The surface that this binder covered, on the riboflavin kinase from Klosneuvirinae, had a helix along one side, presenting the hydrophobic target residues leucine and isoleucine among several acidic side chains. Next to it lay a floor of strands with small and polar residues, and around the rim ran loops carrying phenylalanines.

The target sequence: MEFPIRTSGVVIHGFGRGSKQLGFPTANLDIHIDNCDNGVFYGYANLPNEPKQKMVMSIGNNPHFENINKTYEVHILKNYDNDFYGEILTIEILGKIRDMKKFNSLDELIKAIEEDIEYAINKLNIKI

The starting design, a minibinder of 64 residues: QELELSFNLFNRLWQAILEAYLAERARGGSSNSPEAKERRRKRMQRLRAKAQRLIEEEEEEQQQ

Modelled complex:
Amino acid sequence: MEFPIRTSGVVIHGFGRGSKQLGFPTANLDIHIDNCDNGVFYGYANLPNEPKQKMVMSIGNNPHFENINKTYEVHILKNYDNDFYGEILTIEILGKIRDMKKFNSLDELIKAIEEDIEYAINKLNIKI
Amino acid sequence: QELELSFNLFNRLWQAILEAYLAERARGGSSNSPEAKERRRKRMQRLRAKAQRLIEEEEEEQQQ
């Protein structure tokens, strides 16, 4: 993959039930990125006519449709009062944090997320 | 499947973990103090409890 990657897509509901955009939102994007690795990435995201915000992005495969139905999940580091399903979200992917991995415990999962957040914040603060 | 469950938990836990991270960062204090370490321990306990509740909710939704 060659960075930066800039694209836009419609914010859709995630797979499974209970996916909600409360506070610091998670946005599932209806997009496709050619030659895209699975993994965890960092960069920026913005809604139309709004300033860009820091984000962490997870890209994974649907187990039933491997490499055909990738899930693009954007975690925006800004507090929002309302959801924005159906709106267009613009993203700029600046780099990769790590590969996707399976977790054998909740502690391992939680620690991995904490490390991803710390990594992204530090990289984005340094660059801009 | 296992990936979907882990991915769903991953995504739903992001908000809670980010909030806790920003709250700790706003304190501006030493990260190595006994108080900071105890706050981290309690935070992990709360996050594990939240993750367990989310697993239970997802299992209930799958039955419907």
């Amino acid at each position: 993959m060659e960075f930066p990657i800039r694209t836009s897509g419609v914010v859709i509901h995630g797979f499974g039930r209970g996916s909600k955009q409360l506070g610091f939102p998670t946005a599932n994007l209806d997009i496709h990125i050619d030659n895209c690795d699975n993994g965890v990435f960092y960069g920026y995201a913005n809604l139309p006519n709004e300033p860009k915000q820091k984000m962490v992005m997870s890209i994974g495969n649907n187990p039933h449709f491997e490499n055909i139905n990738k899930t693009y999940e954007v975690h925006i580091l800004k507090n929002y009062d309302n959801d924005f399903y159906g709106e267009i979200l613009t993203i700029e992917i600046l780099g990769k944090i790590r590969d996707m991995k399976k977790f054998n415990s909740l502690d391992e999962l939680i620690k991995a997320i904490e490390e991803d957040i710390e990594y992204a914040i530090n990289k984005l603060n340094i660059k801009i | 499947q296992e990936l979907e469950l882990s991915f769903n938990l991953f995504n739903r836990l992001w908000q809670a973990i980010l909030e806790a991270y920003l709250a700790e960062r706003a304190r501006g204090g030493s990260s190595n103090s006994p108080e900071a370490k105890e706050r981290r321990r309690k935070r992990m306990q709360r996050l594990r409890a939240k993750a367990q509740r989310l697993i239970e909710e997802e299992e209930e939704e799958q039955q419907q």

The binder's first helix made most of the interface, with F7 on the target's strands and F10, W14, I17, L18 and Y21 along the target helix. Its second helix met that target helix around L106 and I110. Every structure and outcome here was computed rather than measured, so the effects on binding, however believable, remain predictions. Each variant was compared with the baseline, meaning the best design up to that point.

## Variant 1: R12→K, L18→P, Q52→I

With R12→K and L18→P in the first helix and Q52→I in the second, predicted affinity fell. Binder L18 had rested against target F24, L77 and I117, and proline no longer reached L77. K12 made no lasting contact, while I52 picked up target L106. Proline lacks the backbone NH that a helix needs for hydrogen bonding, which made it the likeliest culprit, although it was not tested alone.

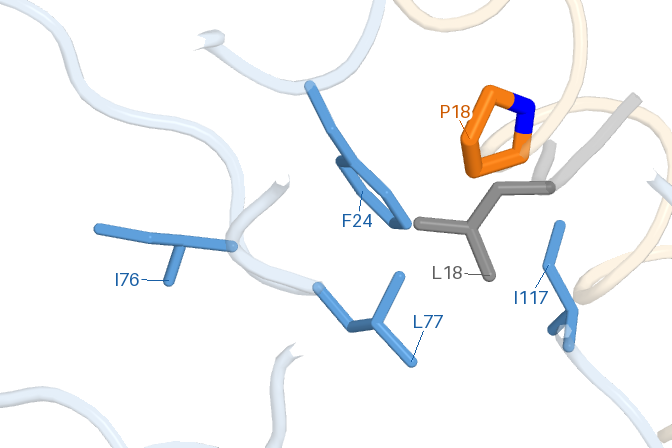
L18→P beside target F24, L77 and I117, with the old side chain in gray, the new one in orange and target residues in blue. In every panel, a dashed line is a polar contact in that particular model; the discussion ignores those that don't recur across predictions.

## Variant 2: W14→T

The single substitution W14→T, in the middle of the first helix, was predicted to bind more tightly. Tryptophan had touched target V56, H75, I113, D116 and I117, whereas threonine kept only H75 and I113. Elsewhere, binder N8 gained a hydrogen bond to the backbone of target F15, and binder F10 reached target M100. Perhaps the bulky ring had kept the rest of the helix from settling. This variant became the baseline.

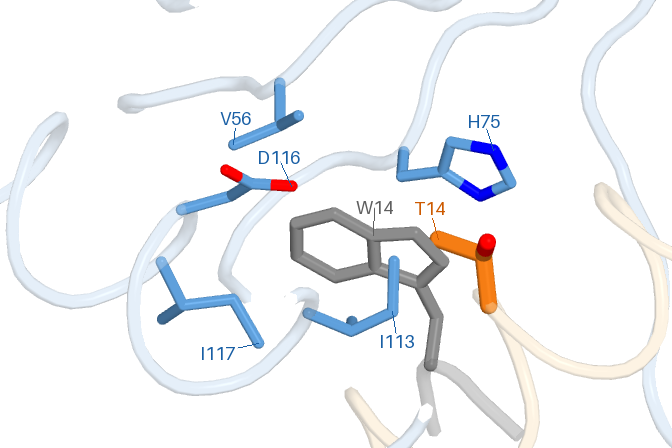
W14→T among target V56, H75, I113, D116 and I117.

## Variant 3: N8→W, L22→H, Q62→S

Predicted affinity was much lower with N8→W and L22→H in the first helix and Q62→S near the binder's end. Tryptophan gave up the hydrogen bond to target F15, and histidine only grazed target L77 and K78, where leucine had packed. Position 62 had hardly been involved. The whole binder shifted, and its L3 lost a backbone hydrogen bond with target F103. New hydrogen bonds from binder N11 evidently did not compensate.

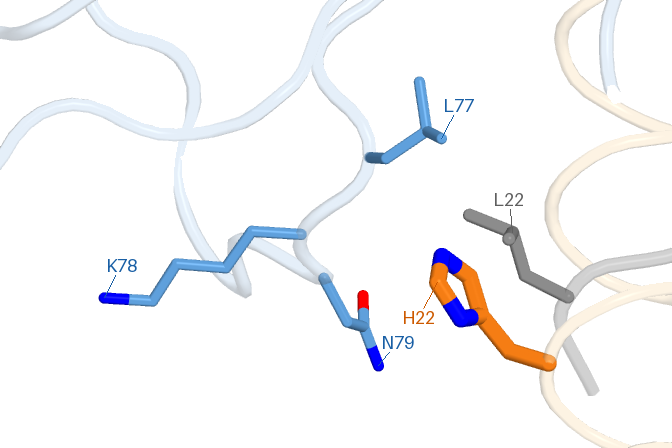
The binder's L22→H next to target L77, K78 and N79.

## Variant 4: Q15→I

Q15→I, in the first helix, lowered predicted affinity. Glutamine had lain against target F24 and T26 while hydrogen bonding to target H75. Isoleucine kept that packing and added the target's L22, but its side chain could not form the bond. The polar link was apparently worth more than the extra hydrophobic contact.

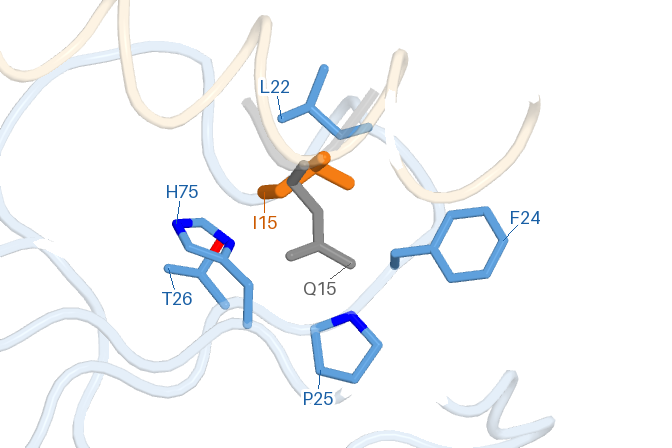
Q15→I with target L22, F24, T26 and H75.

## Variant 5: I17→F, L18→N, E58→I

The combination of I17→F, L18→N and E58→I was predicted to bind far more weakly. The binder could not be placed reliably, so there were no new contacts to read. In the baseline, I17 had met target I110 and I113, L18 had met target H75, L77 and I117, and E58 had no regular partner. Enlarging one central hydrophobic residue while making its neighbour polar plausibly spoiled the fit.

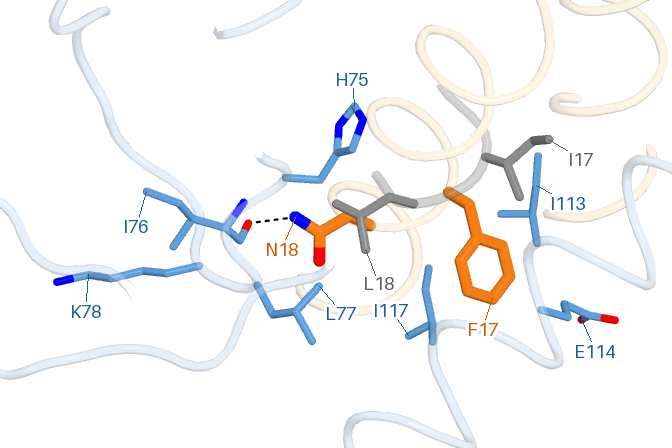
L18→N and I17→F, shown with target H75, L77, I113 and I117.

## Variant 6: Q1→N, E2→A, M44→D

Q1→N and E2→A in the opening loop, together with M44→D in the second helix, left predicted affinity about the same. Position 1 still only brushed target N104. Alanine dropped a salt bridge with target K102, and aspartate lost methionine's contact with target I110, while binder F10 gained target F103. Either the lost contacts mattered little or the changes offset one another. The baseline stayed.

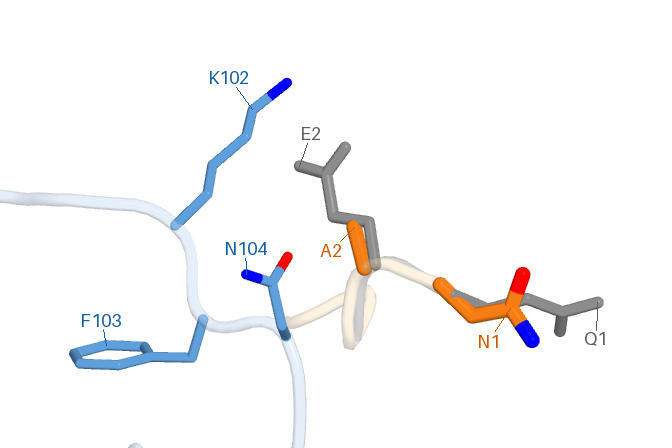
E2→A and Q1→N near target K102, F103 and N104.

## Variant 7: L18→Y

On its own, L18→Y gave a design predicted to bind more weakly. Tyrosine kept target L77 and I117 and added a hydrogen bond to the L77 backbone, but lost target H75. Binder N8 and L22 also lost packing against target F15 and K78, respectively. The site seemed to suit leucine's size and shape better than a long aromatic ring.

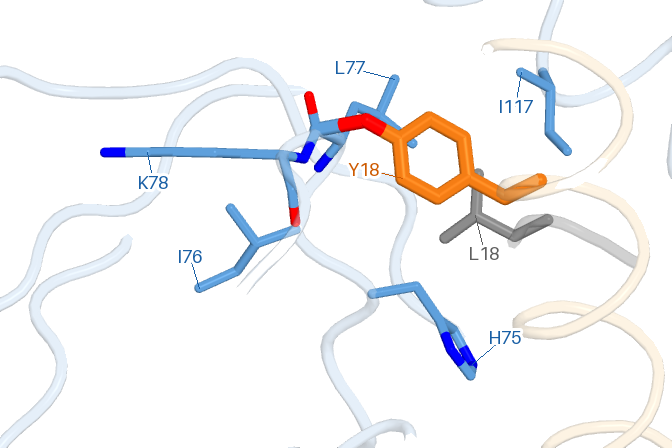
L18→Y beside target H75, L77, K78 and I117.

## Variant 8: F7→G, A23→V, R48→Q

Predicted affinity fell when F7→G, A23→V and R48→Q were made together. Binder F7 had spread across target S58, I59, G60, T71 and M100, and glycine left that patch bare. Position 23 stayed out of the interface, and Q48 replaced a salt bridge to target D107 with a hydrogen bond. Losing the ring was the most probable cause, especially as glycine also tends to loosen a helix.

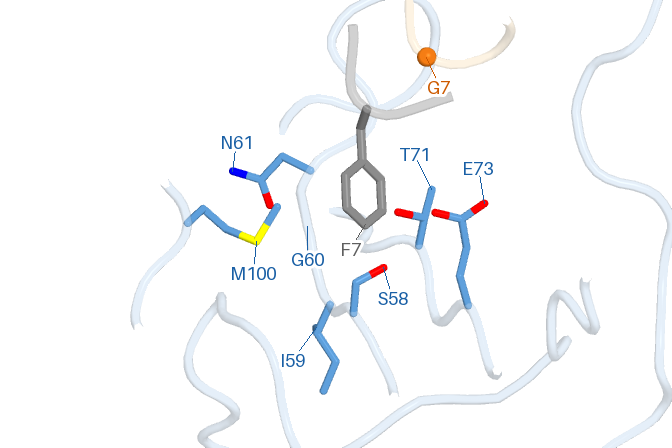
F7→G over target S58, I59, G60, T71 and M100.

## Variant 9: F10→L

F10→L, in the first helix, made no appreciable difference to predicted affinity. Phenylalanine had contacted target M100, L109 and I113, and leucine retained just L109. A smaller hydrophobic side chain appeared to be enough here, but the substitution was not carried forward.

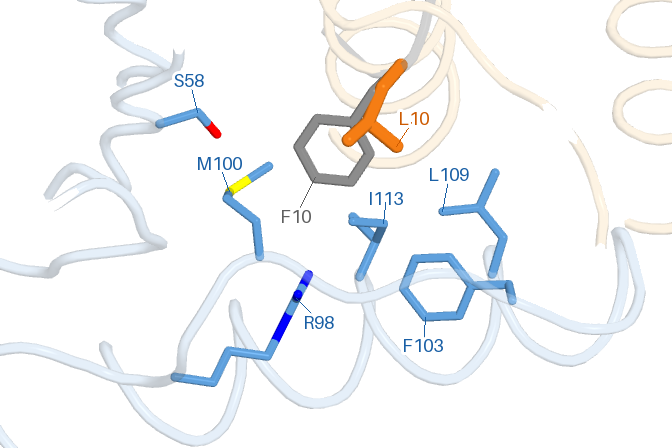
F10→L with target M100, F103, L109 and I113.

## Variant 10: S6→Y, E19→A, I55→M

A variant carrying S6→Y, E19→A and I55→M had much lower predicted affinity. The local contacts explained little: position 6 had no steady partner before or after, A19 still met target F24, and M55 gained target L106. The binder as a whole moved, however, breaking the backbone bond from its L3 to target F103 and parting its F7 from target T71. Which substitution caused the movement was unclear.

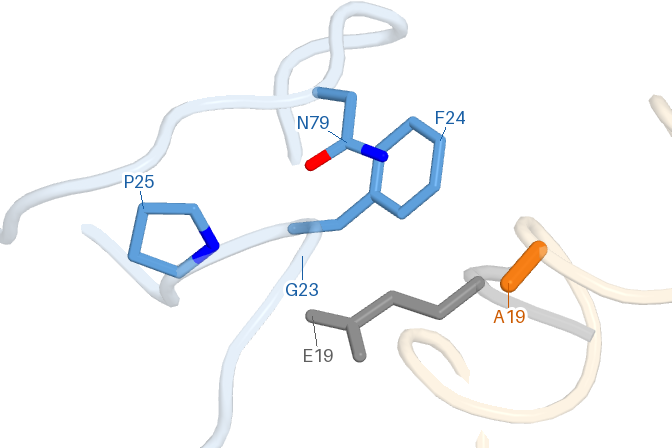
E19→A near target F24, P25 and N79.

## Variant 11: A51→L

With A51→L, in the second helix, predicted affinity rose. Alanine had reached only target L106, while leucine spanned L106 and I110, a turn apart on the target helix. Binder L3, F10 and I17 also gained packing against target L106, F103 and L109, respectively. The larger side chain probably filled a hydrophobic gap. L51 joined T14 in the baseline.

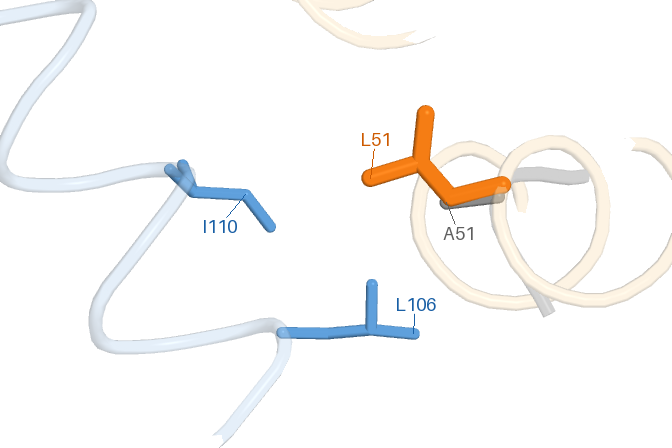
A51→L against target L106 and I110.

## Variant 12: L51→R

At the same position, L51→R made predicted affinity fall steeply. Arginine still touched target L106 but lost I110, and binder L3 came away from target L106. Burying a charge against hydrocarbon side chains is costly, and although the acidic target D107 lay nearby, R51 formed no salt bridge with it. This supported reading the site as a hydrophobic one.

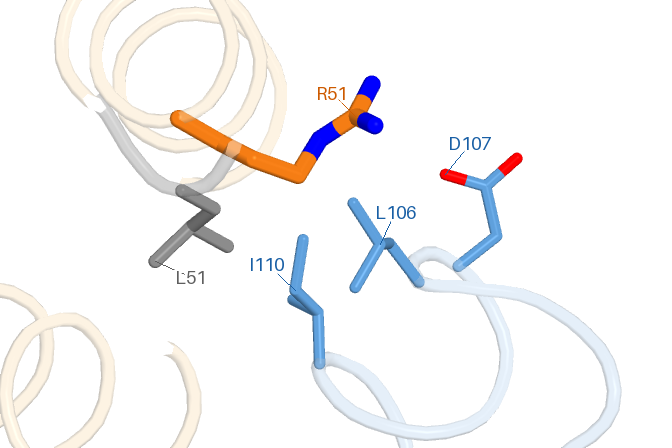
L51→R beside target L106, D107 and I110.

## Variant 13: T14→S, L54→W, E61→M

Together, T14→S, L54→W and E61→M were predicted to make the binder bind much more weakly. Serine, lacking threonine's methyl group, kept target I113 but lost H75. W54 found no steady partner, and M61 settled against target G16. Binder L3 also lost its packing with target F103 and L106. Position 14 may have become too small, but the two second-helix substitutions could equally have contributed.

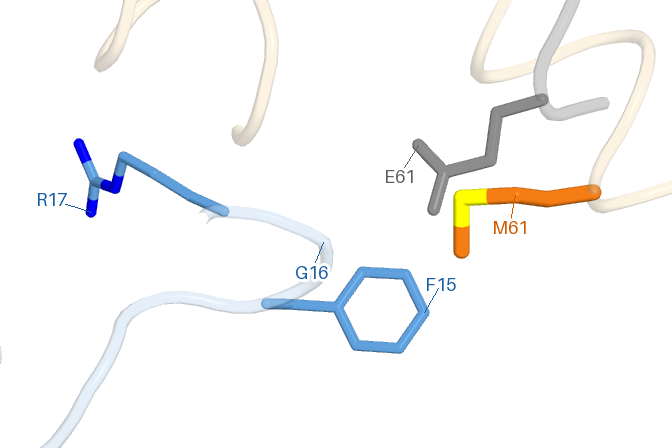
E61→M by target F15, G16 and R17.

## Variant 14: R25→A

Predicted affinity was essentially unchanged by R25→A, late in the first helix. Arginine had formed a salt bridge with target E118 and leaned on target I121, and alanine did neither. Salt bridges at an interface's edge compete with water and often contribute little, which may have been the case here. The baseline kept R25.

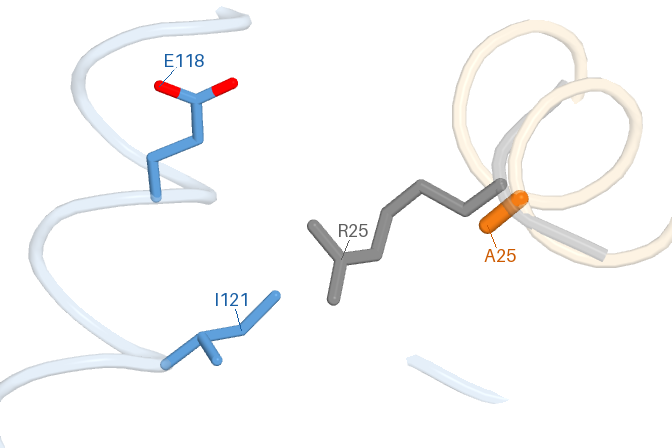
R25→A opposite target E118 and I121.

## Variant 15: L3→H, A16→G, I17→Y

L3→H, A16→G and I17→Y brought a large fall in predicted affinity. Binder L3 had nestled against target F103, S105 and L106, with a backbone hydrogen bond to F103, and histidine held none of this. Glycine scarcely reached target F24. Tyrosine left target L109 and I110 for E114 and I117, keeping I113, and the binder shifted. Each substitution disturbed existing packing, so none could be singled out.

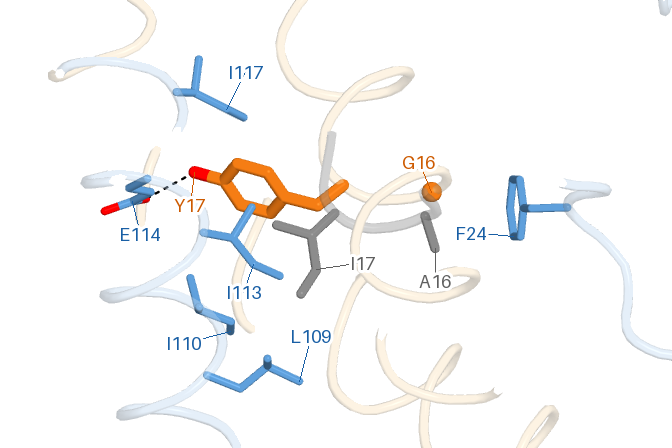
I17→Y and A16→G with target F24, L109, I110, I113, E114 and I117.

## Variant 16: L3→V, N8→H, L51→M

The design with L3→V, N8→H and L51→M was predicted to bind far more weakly. V3 lost the packing and backbone bond at target F103, H8 lost the bond to target F15, and M51 kept target L106 but not I110. These chemically modest exchanges seemed to loosen several separate attachments at once, though their individual shares remained unknown.

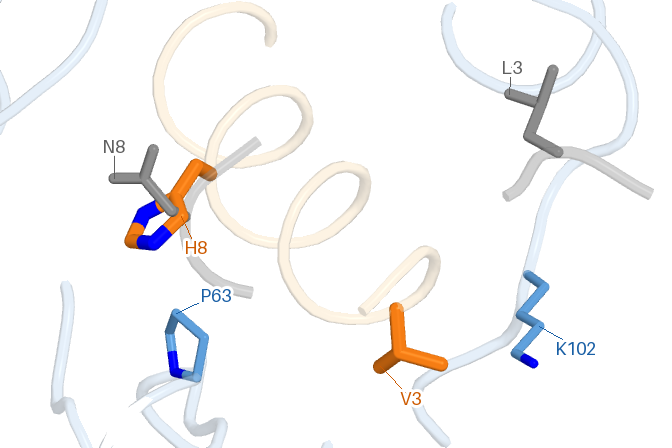
L3→V and N8→H with target P63 and K102, the old binder superimposed on the new pose.

## Variant 17: F10→L

F10→L, now tried with L51 present, left predicted affinity about level. Phenylalanine had been in contact with target M100, F103, L109 and I113, while leucine merely skimmed M100, F103 and L109. The same result in two backgrounds suggested that this ring contributed less than its contacts implied. F10 stayed in the baseline.

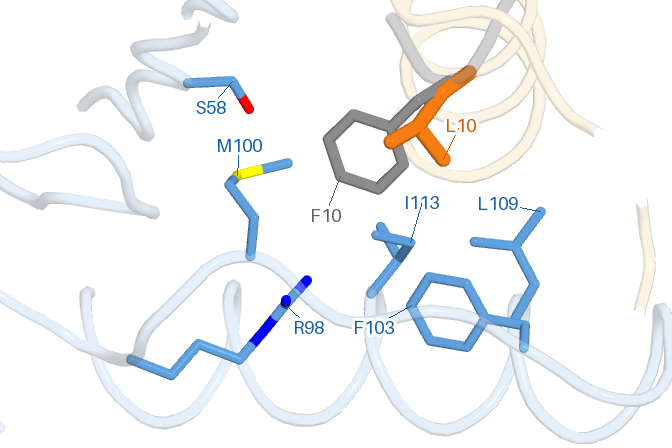
F10→L amid target M100, F103, L109 and I113.

## Variant 18: R48→K

After R48→K, in the second helix, the design was predicted to bind about as tightly as before. Lysine preserved the salt bridge with target D107 and added contact with target I110, so either positive side chain appeared to serve. The baseline did not change.

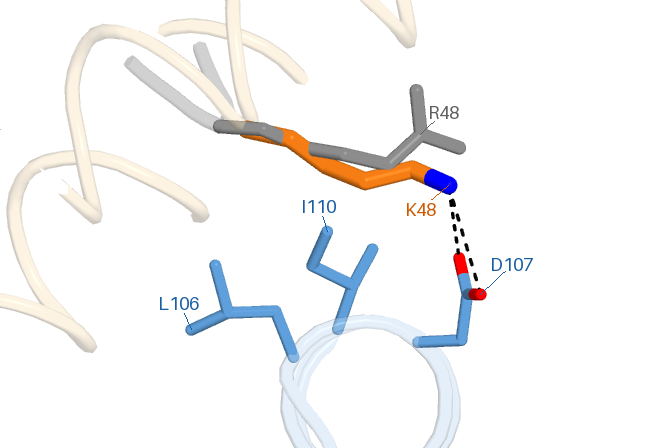
R48→K facing target L106, D107 and I110.

## Variant 19: E2→P, K50→R, E58→D

Predicted affinity was higher with E2→P in the opening loop and K50→R and E58→D in the second helix. Proline gave up the salt bridge to target K102 and only brushed target F103 and N104. R50 lay against target F24 as lysine had, and position 58 remained without a steady partner. The contacts did not explain the gain. Proline might have stiffened the loop beside binder L3, but no variant isolated it. All three substitutions were kept.

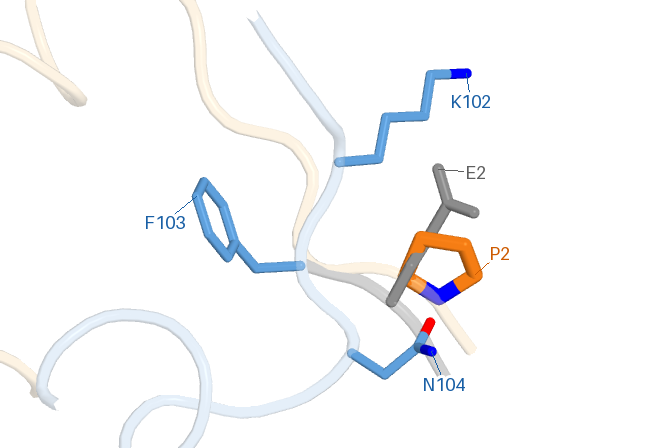
E2→P near target K102, F103 and N104.

## The resulting design

The best design overall was variant 19, which carried E2→P, W14→T, K50→R, A51→L and E58→D. It was predicted to bind far more tightly than the starting design, and its interface was modelled with confidence.

Its sequence: QPLELSFNLFNRLTQAILEAYLAERARGGSSNSPEAKERRRKRMQRLRARLQRLIEEDEEEQQQ

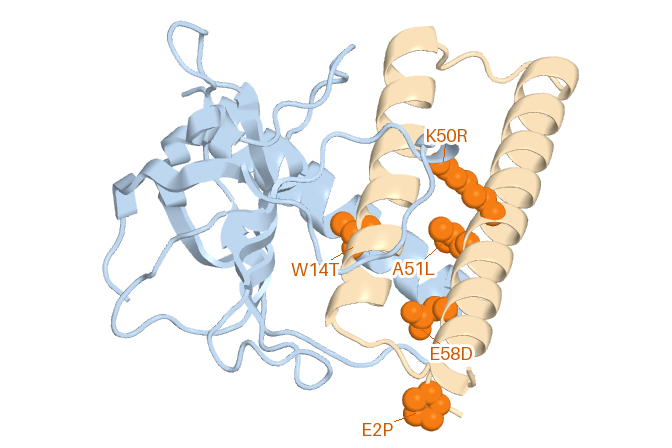
The whole final complex, with the target in pale blue, the binder in pale orange and side chains that differ from the start as orange spheres.

## What this target wanted

The predictions favored medium-sized aliphatic side chains along the target helix: binder I17 against target L109, I110 and I113, binder L18 between target L77 and I117, and binder L51 across target L106 and I110. Single substitutions supported leucine at 18 and 51, and compact threonine over tryptophan at 14. Combined substitutions gave less direct support for I17, for an aromatic F7 over the target's strands, and for L3 beside target F103.

Among polar residues, the predictions favored binder Q15 hydrogen bonding to target H75 and, less certainly, binder N8 bonding to the backbone of target F15. There was more freedom elsewhere in the binder, since position 10 accepted leucine, position 48 accepted lysine, and the salt bridges from positions 2 and 25 appeared dispensable.

The clearest things to avoid in the binder were arginine at 51, tyrosine at 18, isoleucine at 15 and tryptophan's bulk at 14. Proline or asparagine at 18, aromatic rings at 17, serine at 14 and glycine at 7 were also suspect, though each was tried only alongside other changes. Overall, predicted affinity followed how well a side chain's size and chemistry suited its site more closely than how much of the target it touched.